# Substitutions in a minibinder against a phage regulatory CII family protein

The binder covers a largely helical surface of a phage regulatory CII family protein from Pseudomonadota, where leucines and valines lie among polar side chains. The binder has 67 residues and meets this surface with two helices.

Target sequence: MKPDQKRRWHAMHARRLIAACGGLDESAGVCRVQKSQLSDYQSPHVEAFMPADVMADLEAYAGEPIYSRALVGELPEAAPVCLTEEVCDVVESAADLQRQVRRALADGSITPAEREALQRSHADLLAELAQVGAELARGA

Starting binder: SKKYAEKIYNSLKKSLEKHKSKSLEDIDDYYDDGDSDDKEEFVEFLEDLFDDILKKLYEIMQKVLNQ

All structures and binding changes here are computer predictions, with no laboratory measurement behind them. Each round modifies the baseline, the best design so far. Residues numbered up to 67 below are the binder's, and those from 80 upward are the target's.

## Round 1: A5→R, F45→L, I53→Q

In the first helix, A5 touches target L136. In the second, F45 meets R115, L118 and Q119, and I53 meets H122 and L125. Is this variant predicted to lose affinity?

Yes, heavily, and the baseline stands. No reliable bound arrangement emerges. Added charge and lost hydrophobic surface are plausible causes, but no single substitution can be blamed.

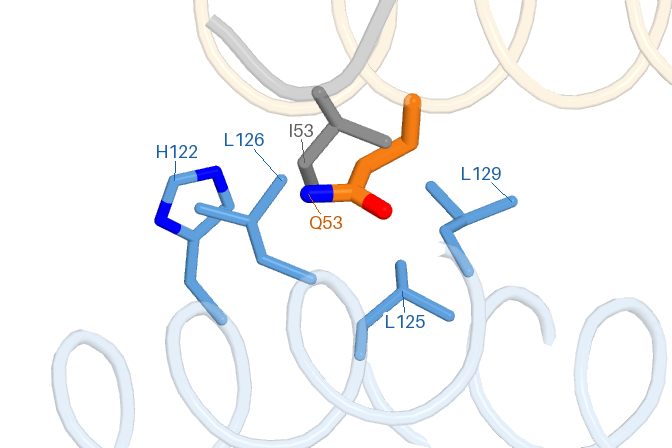
I53→Q near target H122, L125, L126 and L129, with the old side chain gray, the new one orange and the target blue. Throughout, dashed lines are the polar contacts of just the one model drawn; the discussion ignores those that don't recur across predictions.

## Round 2: F50→W, M61→W, K63→D

Along the second helix, F50 rests against target L97 and M61 against L136, while K63 has no lasting contact. Would you expect these substitutions to destabilise the complex?

No, the complex is predicted to be stabilised, and all three enter the baseline. W50 reaches A94 as well as L97, while neither W61 nor D63 engages the target. Wider hydrophobic coverage may help, but the credit belongs to the group.

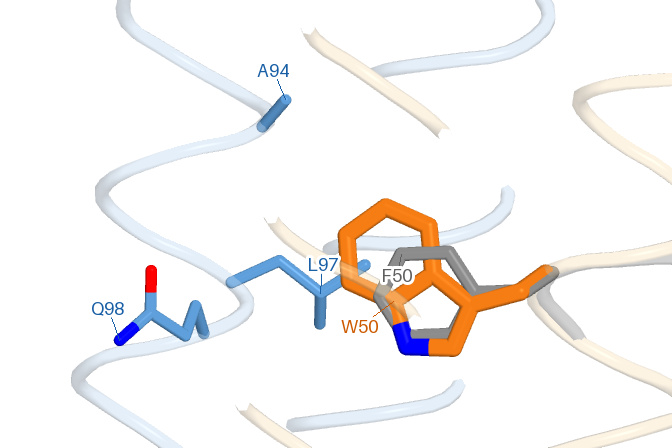
F50→W beside target A94, L97 and Q98.

## Round 3: D26→Y

D26, in the first helix, forms a salt bridge with target R102. Does tyrosine compromise predicted binding?

No, it is an improvement and joins the baseline. Y26 hydrogen-bonds to Q98 and lies against Q98 and R102. The benefit may come from these contacts or simply from removing an acid from an acid-rich stretch of the binder.

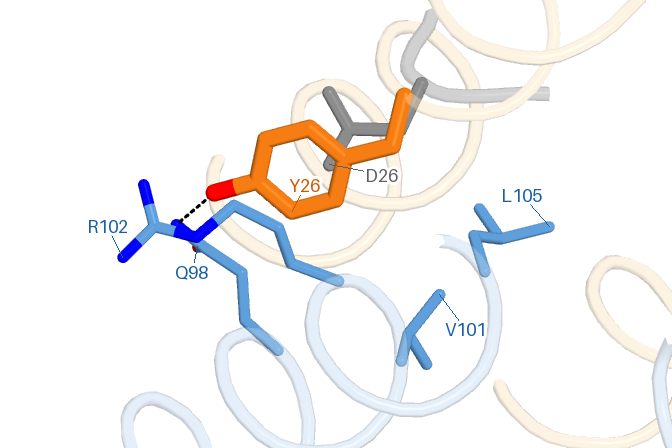
D26→Y with target Q98, V101, R102 and L105.

## Round 4: E59→Q

E59, in the second helix, has no lasting target contact. Does the neutral variant lose predicted affinity?

No, it is about the same, so the baseline stays. Q59 also remains clear of the target, which probably makes its charge unimportant.

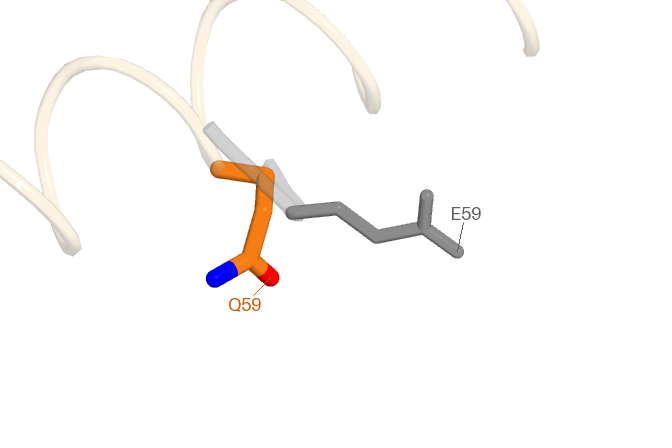
E59→Q, with no target residue close enough to draw.

## Round 5: K56→L

K56, in the second helix, lies along target L126, L129 and A130. Would you expect leucine to destabilise the complex?

No, predicted stability hardly moves, and K56 stays. L56 keeps L126 and L129 but loses A130. Lysine's hydrocarbon stem may already provide the packing needed.

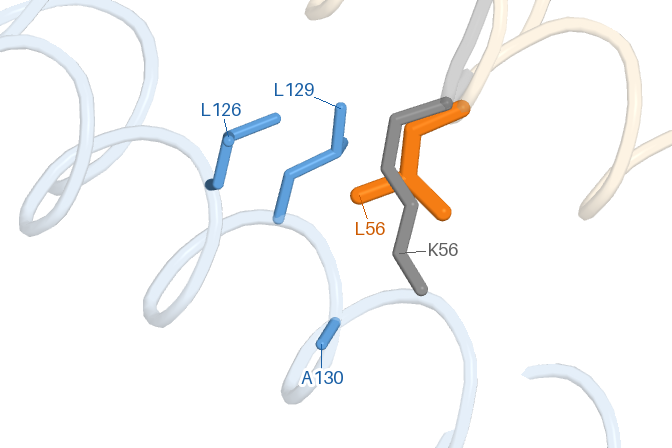
K56→L against target L126, L129 and A130.

## Round 6: Y4→R

Y4, early in the first helix, makes no persistent target contact. Does arginine compromise predicted binding?

No, it roughly matches the baseline and is not kept. R4 only grazes target L83 and T84, probably too lightly to matter.

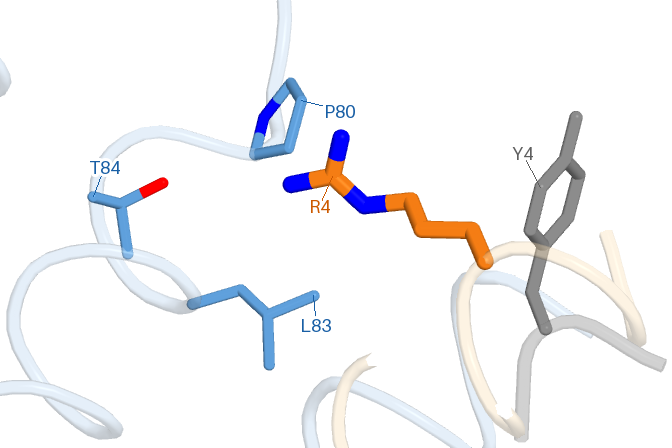
Y4→R near target P80, L83 and T84.

## Round 7: D28→S, G34→E, L46→V

D28 in the first helix and G34 in the loop do not engage the target, while L46 in the second helix touches V101. Is this variant predicted to lose affinity?

No, affinity is essentially preserved, and the baseline is unchanged. S28 and E34 stay off the interface. V46 still reaches V101, suggesting that a smaller hydrophobic group suffices.

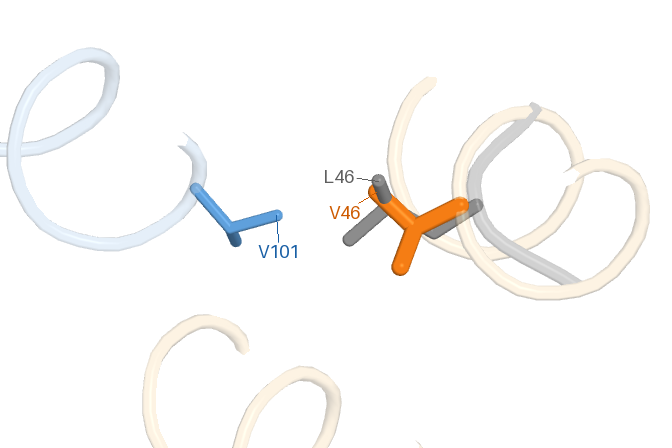
L46→V beside target V101.

## Round 8: F42→L, W50→F, I53→A

In the second helix, F42 covers target L105, I110 and L118, W50 covers A94 and L97, and I53 covers H122 and L125. Would you expect shrinking all three to destabilise the complex?

No, predicted stability is similar, and the baseline holds. L42 retains only I110, F50 only L97 and A53 only L125. New contacts, including binder L16 with L125 and Y26 with V101, may compensate. Tryptophan at 50 appears dispensable in this combination.

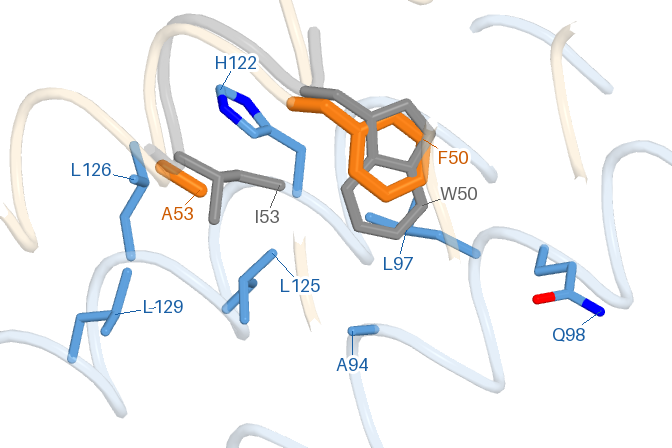
I53→A and W50→F with target A94, L97, Q98, H122, L125, L126 and L129.

## Round 9: S1→D, Y31→M, L57→M

The terminal S1 brushes target G139, Y31 in the loop rests on L105, and L57 in the second helix brushes L129. Do these substitutions compromise predicted binding?

Yes, and they are dropped. Each new residue keeps its predecessor's partner, so the contacts do not explain the loss.

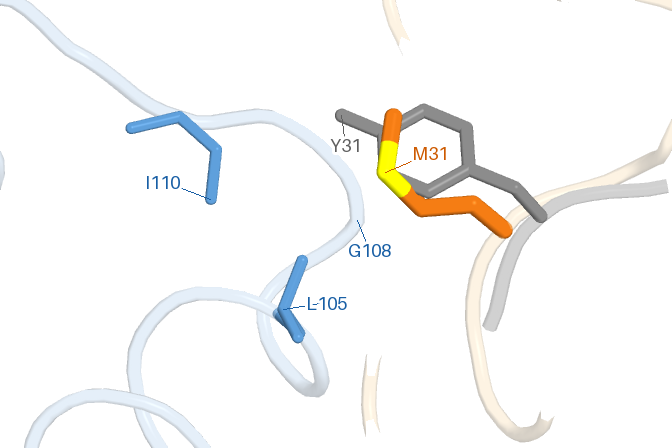
Y31→M near target L105, G108 and I110.

## Round 10: L16→D

L16, in the first helix, only skims target V90 and A94. Does the aspartate variant lose predicted affinity?

Yes, by a large margin, so L16 stays. D16 has no lasting target contact, and binder S23 loses V101. A charge in these hydrophobic surroundings probably disturbs the binder's own packing or its seating on the target.

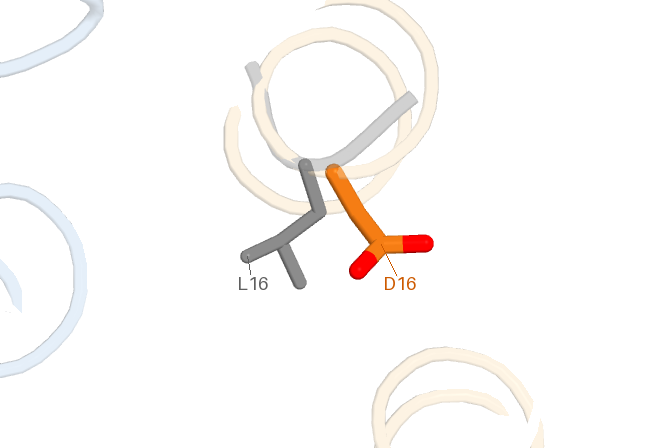
L16→D, with the old binder overlaid on the new pose and no target residue close enough to draw.

## Round 11: Y26→H

Y26 hydrogen-bonds to target Q98 and also touches R102. Would you expect histidine to destabilise the complex?

No, predicted stability is much the same, and Y26 remains. H26 loses these contacts, but binder E25 and Y30 gain hydrogen bonds to R102. Neighbours may compensate, or removing aspartate may be what matters in round 3.

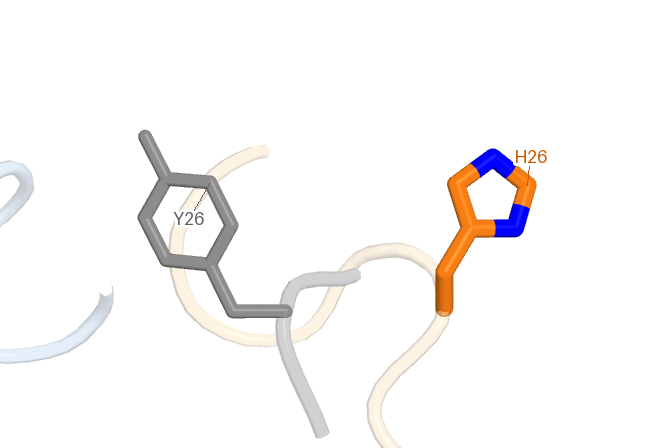
Y26→H, with the old binder overlaid on the new pose and no target residue close enough to draw.

## Round 12: K22→L

K22, in the first helix, leans on target Q98. Does leucine compromise predicted binding?

No, it comes out about level and is not adopted. L22 also meets Q98, so the contact seems not to need a charge.

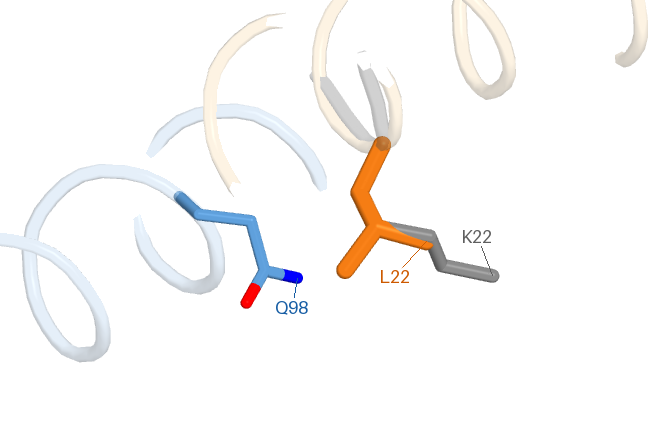
K22→L beside target Q98, with the old binder overlaid on the new pose.

## Round 13: Y31→F

Y31 rests on target L105 from the loop. Is the variant without its hydroxyl predicted to lose affinity?

No, affinity changes little, and the baseline stays. F31 touches L105 only lightly, and binder F42 loses L105 and L118. The hydroxyl appears unnecessary despite this looser packing.

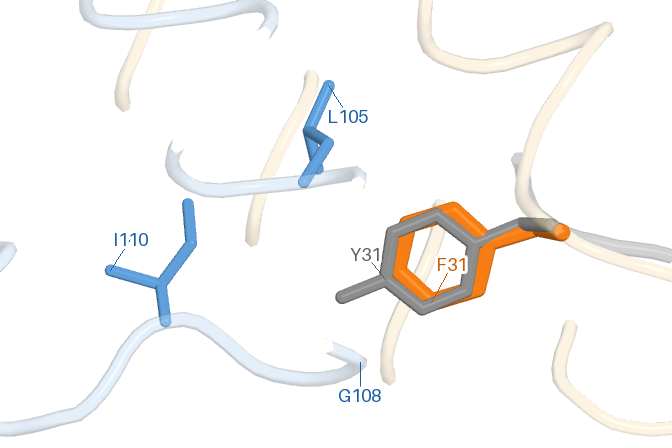
Y31→F near target L105, G108 and I110.

## Round 14: I53→A

I53 sits against target H122 and L125. Would you expect alanine alone to destabilise the complex?

No, predicted stability is about equal, and I53 is retained. A53 keeps L125, while binder L16 gains L125, W50 gains Q98 and L57 settles against L129. These neighbours may make up for the lost bulk.

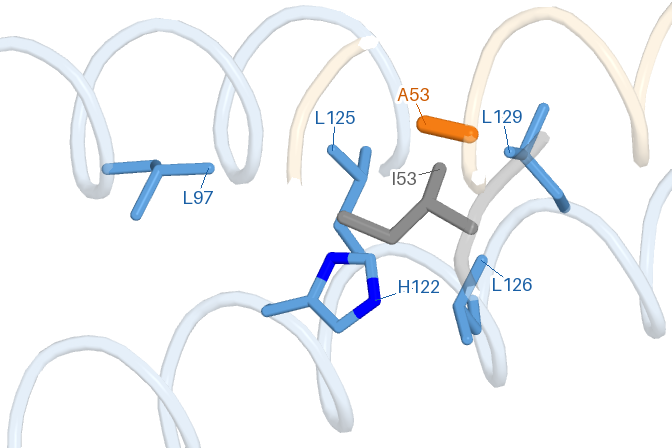
I53→A with target L97, H122, L125, L126 and L129.

## Round 15: Q67→K

The terminal Q67 grazes target A137 and A140. Does lysine compromise predicted binding?

No, it roughly ties the baseline and is not kept. K67 only brushes A137, suggesting that this end contributes little.

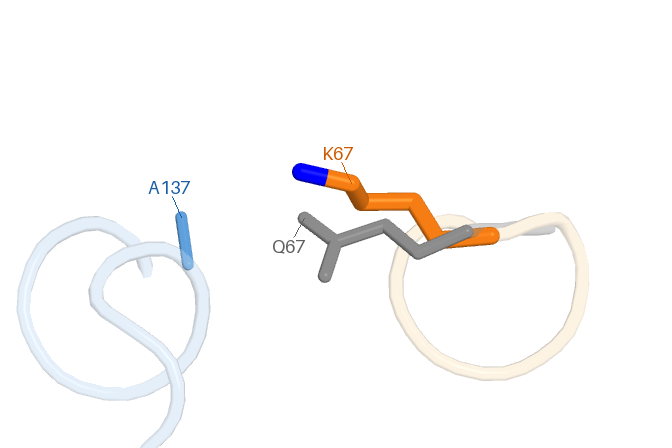
Q67→K near target A137, with the old binder overlaid on the new pose.

## Round 16: F42→W, W50→L, Q67→I

F42 covers target L105, I110 and L118, W50 covers A94 and L97, and Q67 grazes A137 and A140. Does this variant lose predicted affinity?

Yes, and the baseline stands. W42 adds V101, A104 and a hydrogen bond to the G108 backbone, and I67 sits closer against both alanines. However, L50 loses A94, and binder L49 loses its backbone hydrogen bond to H122. Extra bulk at 42 or the missing ring at 50 could be responsible, but neither is tested alone.

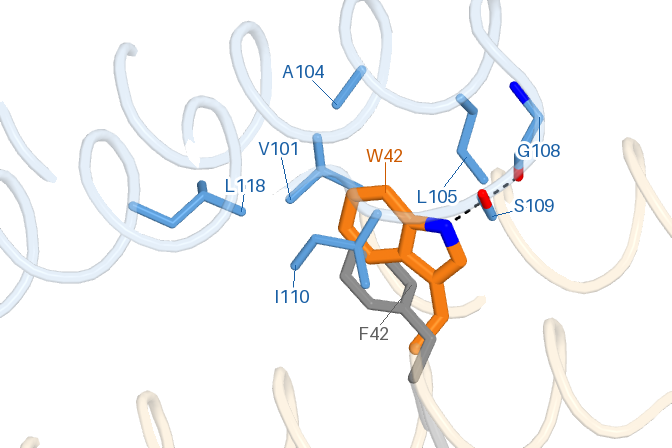
F42→W among target V101, A104, L105, G108, S109, I110 and L118.

## What this target wants from a binder

The best design is that of round 3, carrying D26→Y, F50→W, M61→W and K63→D. It is predicted to bind better than the start, with a confidently modelled interface.

Final binder: SKKYAEKIYNSLKKSLEKHKSKSLEYIDDYYDDGDSDDKEEFVEFLEDLWDDILKKLYEIWQDVLNQ

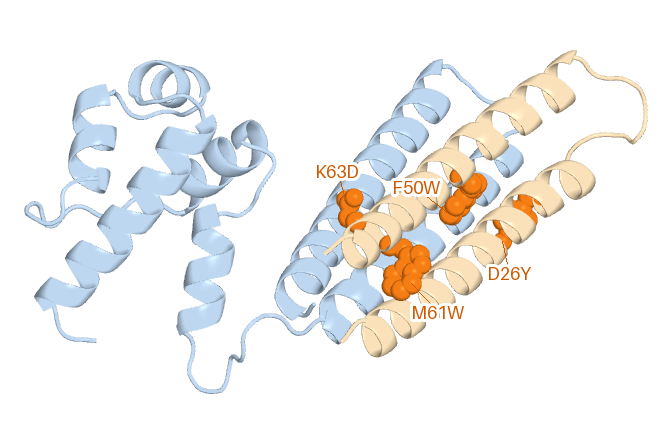
The final complex, with the target pale blue, the binder pale orange and side chains that differ from the start as orange spheres.

The predictions favor a broad hydrophobic face. Binder I8 and L12 cover target L83, V87 and V90, while F42, F45, L46, L49, W50 and I53 cover the region from A94 to L125. I60 and V64 extend this face to L129 and L136. Around it, binder H19 and Y26 hydrogen-bond to Q98, and E41 pairs with R115. Several of these positions are never varied, so their roles rest on modelled contacts alone.

The best-predicted designs keep leucine at 16, tyrosine or histidine at 26, and an aromatic ring at 31 and 50. Smaller nonpolar side chains are tolerated at 46 and 53, and the charges at 22, 56 and 59 are individually dispensable.

Above all, the predictions argue against aspartate at 16, and they prefer a ring to the salt-bridging aspartate at 26. The combinations in rounds 1, 9 and 16 are also best avoided, even where they add contacts.